The target is a POTRA domain-containing protein from Comamonadaceae: MPKSCPEKKKYRVLLKRAALAIALIVGGWYFVTPTYDRSHYSPRRVYRLDYYEASWLQRLTHMDMRYPHVIRLYRVEPRTLLGTSDVVDLWINGQLYWYLNPPMNKVRVGRDVVFENIPPECADCPPLTDAEIMP

The starting design is a 77-residue minibinder: DDLEEIVTKIKKIMLKAMASEIKRMKKDLKAVSKAYKENPNEYTKQRLEELKRFLKKAQRRFRYFQIFFYLFVVILQ

The binder's two helices lie along an extended site. At one end, a target helix offers a nonpolar face running from Ala19 to Tyr30, with Trp56 nearby. The middle holds the target's charged Asp37, Arg38, Glu53 and Arg59, and the other end its Arg66, Tyr67 and Trp91. All structures and binding effects described here are computed, not measured.

Each variant is built from, and compared with, the incumbent, the best design so far.

## Variant 1: K57R and R61H

Binder Lys57 forms a salt bridge with target Asp37. Binder Arg61 touches target Tyr30 and pairs with Glu53, but lies near the like-charged Arg59. Together, K57R and R61H are predicted to stabilize the complex greatly, and this variant becomes the incumbent.

Arg57 bridges both target acids, while His61 hydrogen-bonds to Tyr30 and Glu53 and rests against Tyr30 and Trp56. Better charge pairing and less repulsion probably contribute, though neither mutation is tested alone.

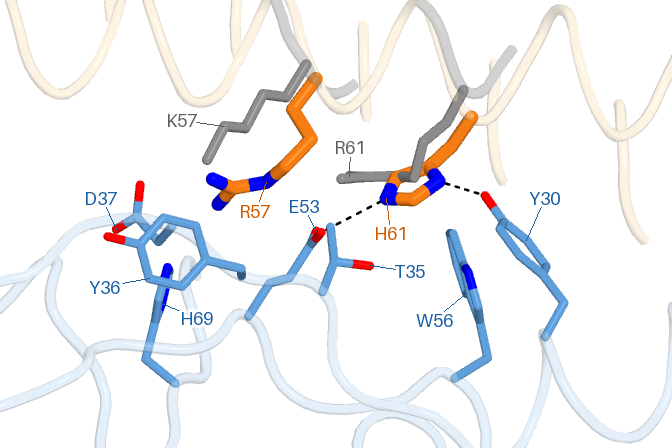
K57R and R61H near target Tyr30, Asp37, Glu53 and Trp56, with old side chains gray, new ones orange and target residues blue. Each close-up shows one of several predicted models, with close polar atoms joined by dashes; the discussion ignores those that don't recur across predictions.

## Variant 2: R24P

Binder Arg24 lies against target Arg66 and hydrogen-bonds to its backbone. R24P is predicted to destabilize the complex severely. No reliable binding arrangement emerges, plausibly because proline both removes those contacts and disrupts the first helix.

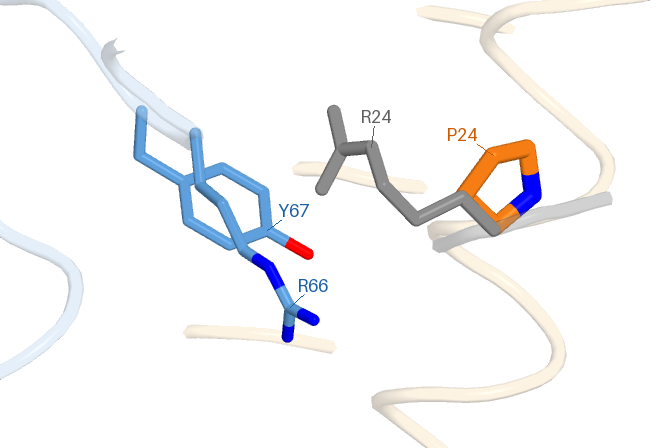
R24P beside target Arg66 and Tyr67.

## Variant 3: M25R and Y43L

Binder Met25 packs against target Tyr67, whereas binder Tyr43 only grazes target Asn93. Combining M25R with Y43L is predicted to destabilize the complex. Arg25 gives up the tyrosine and sits near target Arg59, and Leu43 makes no lasting contact. Lost packing and charge repulsion are likely causes, although Y43L may contribute.

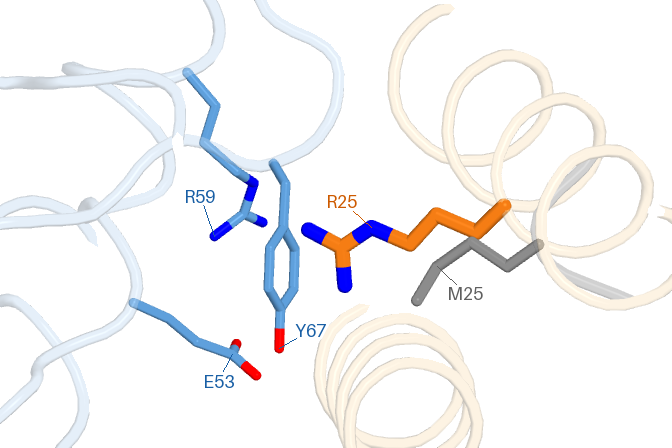
M25R with target Glu53, Arg59 and Tyr67.

## Variant 4: D28E

Binder Asp28 pairs with target Arg66, hydrogen-bonds to Tyr67 and touches Trp91. D28E adds one methylene, and the predicted effect is destabilizing. Glutamate keeps the salt bridge but loses both aromatic partners, while binder Arg24 lets go of Arg66. The right charge apparently needs the right reach too.

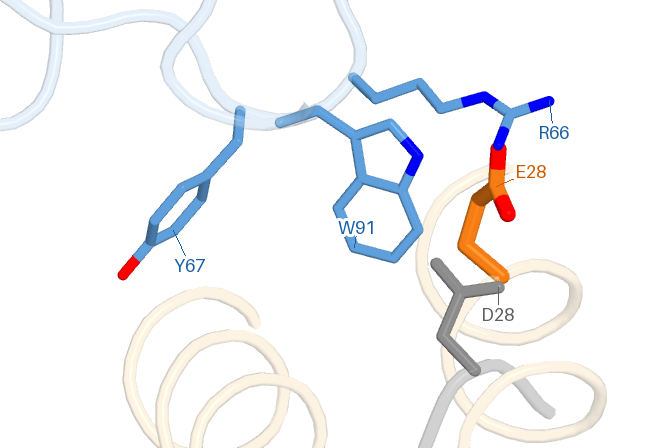
D28E among target Arg66, Tyr67 and Trp91.

## Variant 5: F65N

F65N replaces a binder ring that rests on target Tyr30 and Trp56. The mutation is predicted to destabilize the complex. Asn65 hydrogen-bonds to Tyr30, but neither it nor binder His61 now packs against Trp56, suggesting that a polar bond cannot repay the lost aromatic contact.

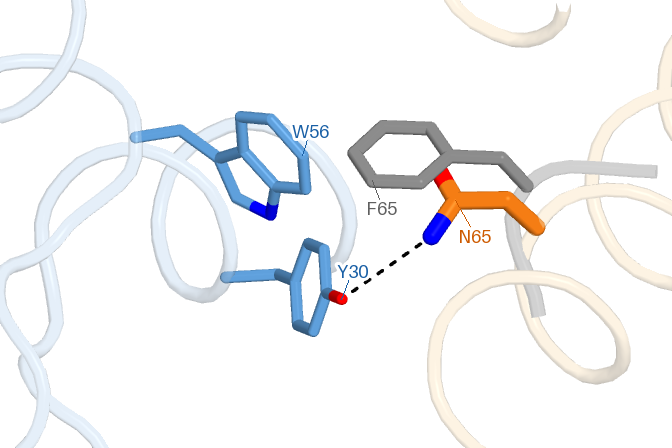
F65N beside target Tyr30 and Trp56.

## Variant 6: M18Q and F54D

Binder Met18 contacts target Trp56, and binder Phe54 contacts target Tyr67 and His69. With M18Q and F54D, a large destabilization is predicted. The binder cannot be placed with confidence. Both mutations put polar groups where nonpolar ones met target rings, so either could be responsible.

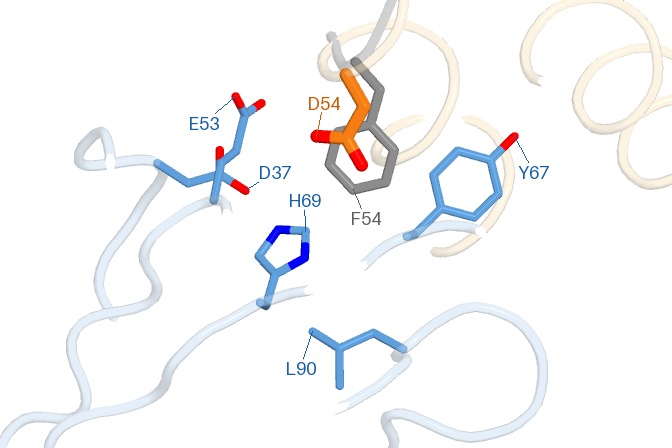
F54D with target Asp37, Glu53, Tyr67 and His69.

## Variant 7: E50Y and H61E

Binder Glu50 pairs with target Arg38, while binder His61 engages target Tyr30, Glu53 and Trp56. E50Y and H61E are jointly predicted to destabilize the complex greatly.

The binder shifts, and Tyr50 merely brushes the target. Glu61 pairs with target Arg59 and touches Tyr30 and Phe31, but binder Arg57 loses its bridge to target Asp37, and binder Phe65 and Phe68 lose packing. The new salt bridge seems poor compensation for this wider disturbance.

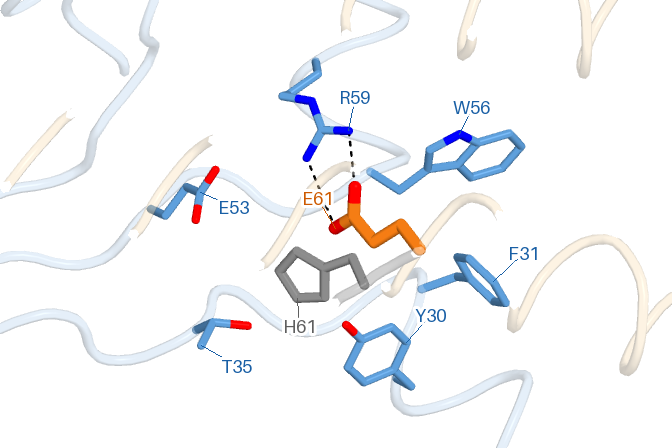
H61E near target Tyr30, Phe31, Glu53 and Arg59.

## Variant 8: M25E

M25E puts an acid where binder Met25 meets target Tyr67. This is predicted to destabilize the complex severely. No dependable structure results, but the cost of burying a charge against an aromatic ring is a plausible explanation.

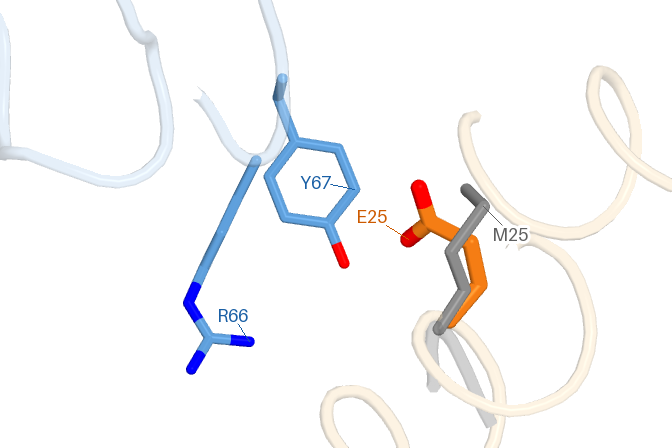
M25E, overlaid on the incumbent's pose, with target Arg66 and Tyr67.

## Variant 9: M25Q

M25Q exchanges the same methionine, against target Tyr67, for a neutral amide of similar length. It is predicted to destabilize the complex. Gln25 still touches the ring, so the position appears to favor nonpolar character as well as reach.

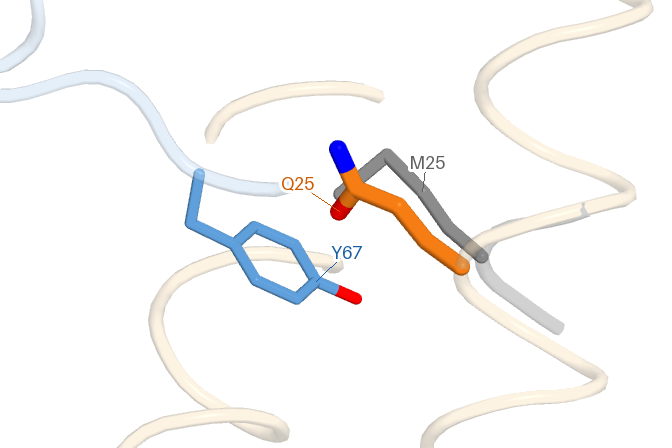
M25Q beside target Tyr67.

## Variant 10: F72G

Binder Phe72 covers target Leu20, Ala23 and Leu24, and F72G removes its side chain. Predicted stability is essentially unchanged, and the incumbent stays. Gly72 makes no persistent contact, and binder Phe68 moves from target Ala23 to Val26. A residue can apparently be well packed yet contribute little.

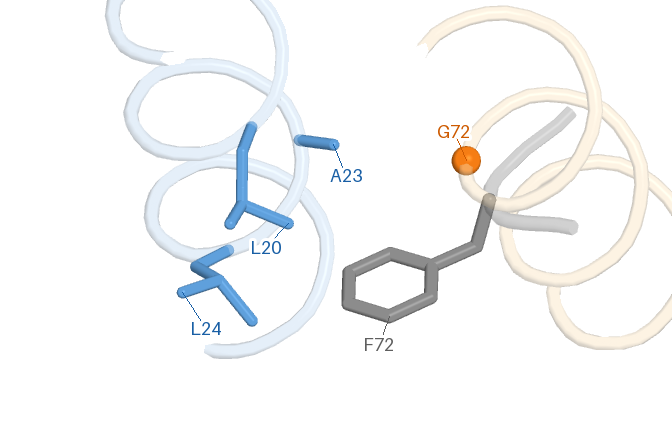
F72G opposite target Leu20, Ala23 and Leu24.

## Variant 11: F54L

Binder Phe54 sits against target Tyr67 and His69. F54L, which keeps the position nonpolar, is predicted to destabilize the complex. Leucine retains Tyr67 but touches target Glu53 instead of His69. A flat ring probably fills this space better than a smaller, branched chain.

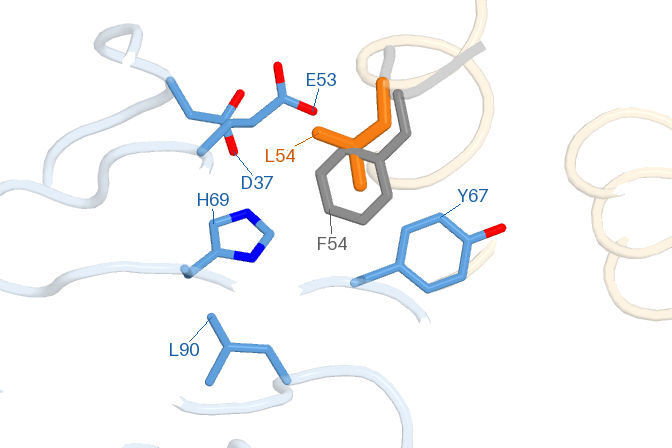
F54L among target Glu53, Tyr67 and His69.

## Variant 12: H61N

Binder His61 hydrogen-bonds to target Tyr30 and Glu53 and packs with Tyr30 and Trp56. For H61N, the prediction is a destabilized complex. Asparagine keeps only the hydrogen bond to Tyr30, which suggests that histidine's value lies in combining polar atoms with a ring.

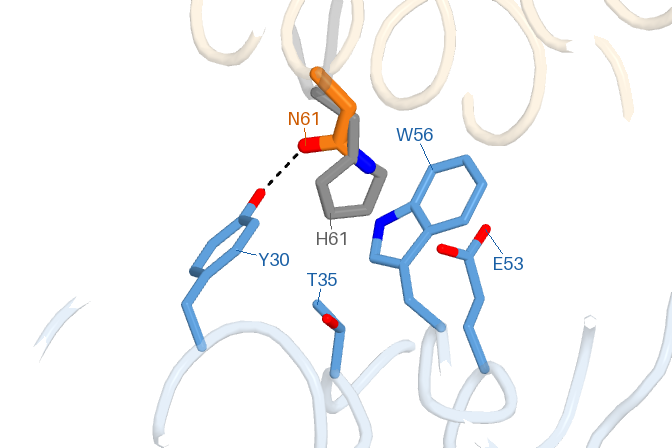
H61N with target Tyr30, Glu53 and Trp56.

## Variant 13: Y64F

Binder Tyr64 leans on target Tyr30, and Y64F removes the binder residue's hydroxyl. The mutation is predicted to stabilize the complex, and it joins K57R and R61H in the new incumbent. Phe64 touches the same tyrosine, so the contacts do not explain the gain. Perhaps the hydroxyl is costly to withdraw from water.

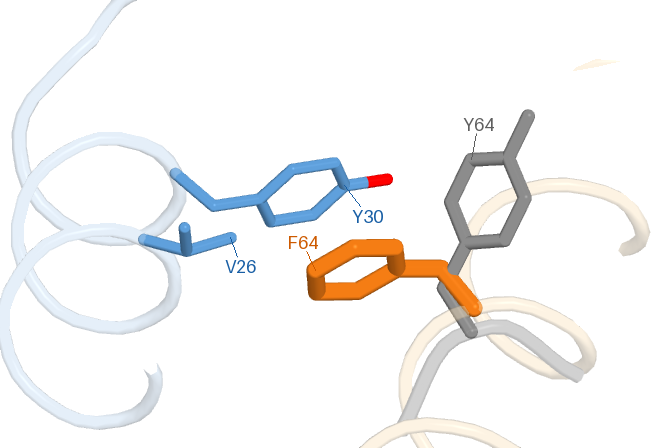
Y64F beside target Val26 and Tyr30.

## Variant 14: E21D and F65P

Binder Glu21 has no steady partner in the incumbent, whereas binder Phe65 contacts target Tyr30 and Trp56. E21D with F65P is predicted to destabilize the complex greatly. Neither new residue holds the target, and binder His61 stops packing against both rings. Proline probably distorts the second helix as well, though an effect of E21D cannot be excluded.

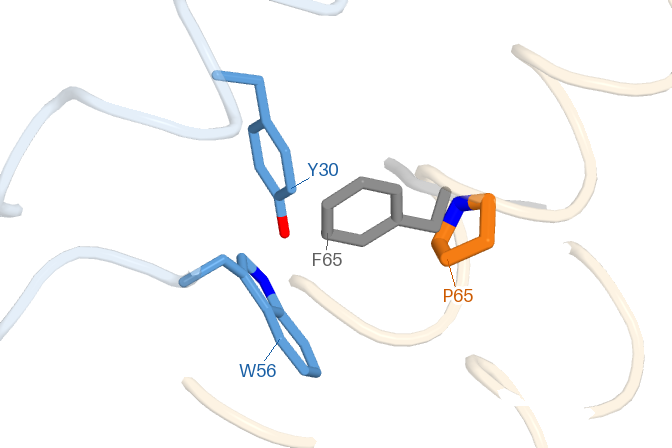
F65P near target Tyr30 and Trp56.

## Variant 15: L51Y and F54L

Binder Leu51 touches target Tyr67 and Trp91, and binder Phe54 now touches target Tyr67, His69 and Leu90. A large destabilization is predicted for L51Y with F54L.

Tyr51 keeps its position's partners, Leu54 trades His69 and Leu90 for target Glu53, and binder Val32 and Arg47 lose Trp91. F54L alone costs the earlier incumbent less, so the bulky tyrosine may add crowding.

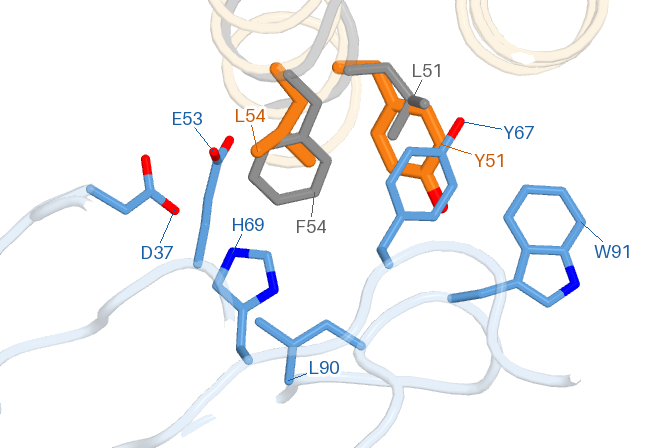
L51Y and F54L with target Tyr67, His69, Leu90 and Trp91.

## Variant 16: V32L and R57K

Binder Val32 contacts target Trp91, while binder Arg57 links target Thr35, Asp37, Glu53 and His69. V32L and the reversion R57K are predicted to destabilize the complex severely. The binder's placement becomes uncertain. Lysine may fail to sustain arginine's network, or leucine may crowd Trp91, and the effects cannot be separated.

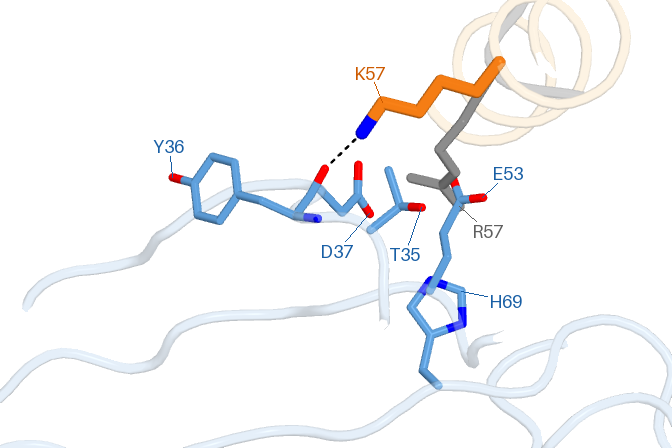
R57K among target Thr35, Asp37, Glu53 and His69.

## Variant 17: F54L and F72Y

F54L alters the binder ring at target Tyr67, His69 and Leu90, and F72Y the one at target Leu20, Ala23 and Leu24. The pair is predicted to destabilize the complex greatly. Leu54 again meets only target Glu53 and Tyr67, and Tyr72 retains only Leu20. Since glycine is tolerated at 72, any added penalty probably reflects accommodating a hydroxyl more than lost packing.

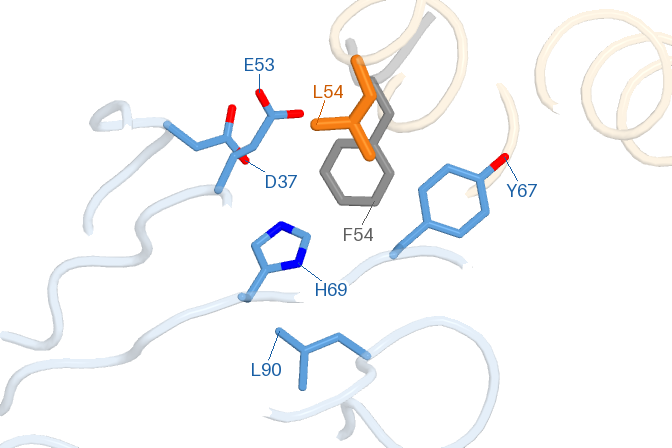
F54L near target Glu53, Tyr67, His69 and Leu90.

## Variant 18: F64I

Binder Phe64 rests against target Tyr30. Making it aliphatic with F64I is predicted to destabilize the complex. Ile64 still reaches Tyr30, so the contacts leave the cause open, but a branched chain may match that ring less well than phenylalanine does.

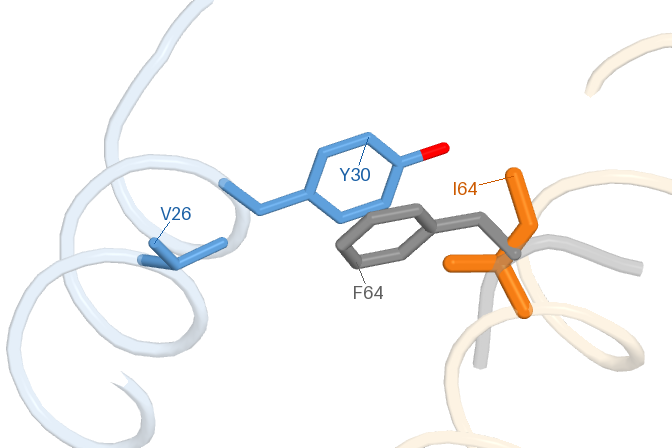
F64I beside target Val26 and Tyr30.

## Variant 19: Q46E and F54D

Binder Gln46 just skims target Pro135, while binder Phe54 nestles among target Tyr67, His69 and Leu90. Q46E with F54D brings a severe predicted destabilization. No trustworthy arrangement is found, as in the other variant carrying F54D. Aspartate likely sacrifices packing and repels target Asp37 and Glu53, although it is never tested alone.

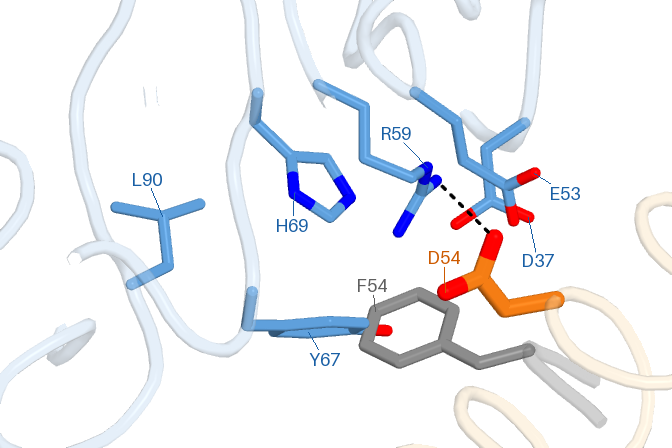
F54D with target Asp37, Glu53, Tyr67, His69 and Leu90.

## The final design

The best design overall is variant 13, carrying K57R, R61H and Y64F: DDLEEIVTKIKKIMLKAMASEIKRMKKDLKAVSKAYKENPNEYTKQRLEELKRFLKRAQRHFRFFQIFFYLFVVILQ

Its modelled interface is confident, and its complex is predicted to be far more stable than the starting one.

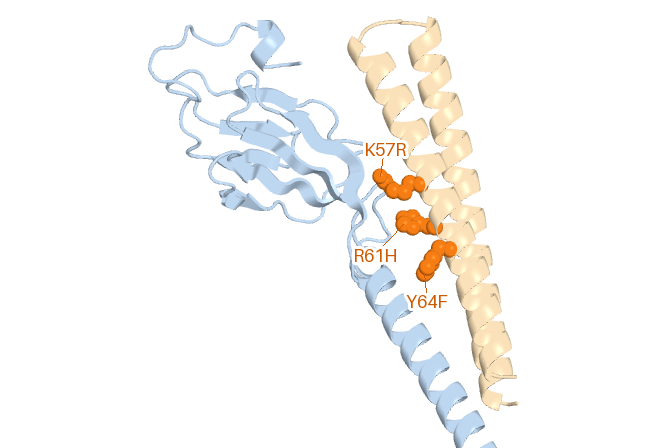
The final complex, with the target pale blue, the binder pale orange and side chains that differ from the start as orange spheres.

## What this target wants

The predictions favor a central polar network flanked by nonpolar packing. In the center, they prefer arginine at binder position 57, spanning target Asp37 and Glu53, together with histidine at 61, joining target Tyr30, Glu53 and Trp56.

Around the target's Tyr67 and Trp91, the favored binder residues are a nonpolar Met25, a short acidic Asp28 and an aromatic Phe54. Binder Val32 and Leu51 seem best left unenlarged, though that evidence comes from paired mutations. Against target Tyr30, phenylalanine is preferred at binder positions 64 and 65, while the ring at 72 appears dispensable.

The predictions argue against proline within the helices, against polar or charged replacements at binder positions 25, 54 and 65, and against assuming that a conservative mutation such as D28E or F54L is harmless.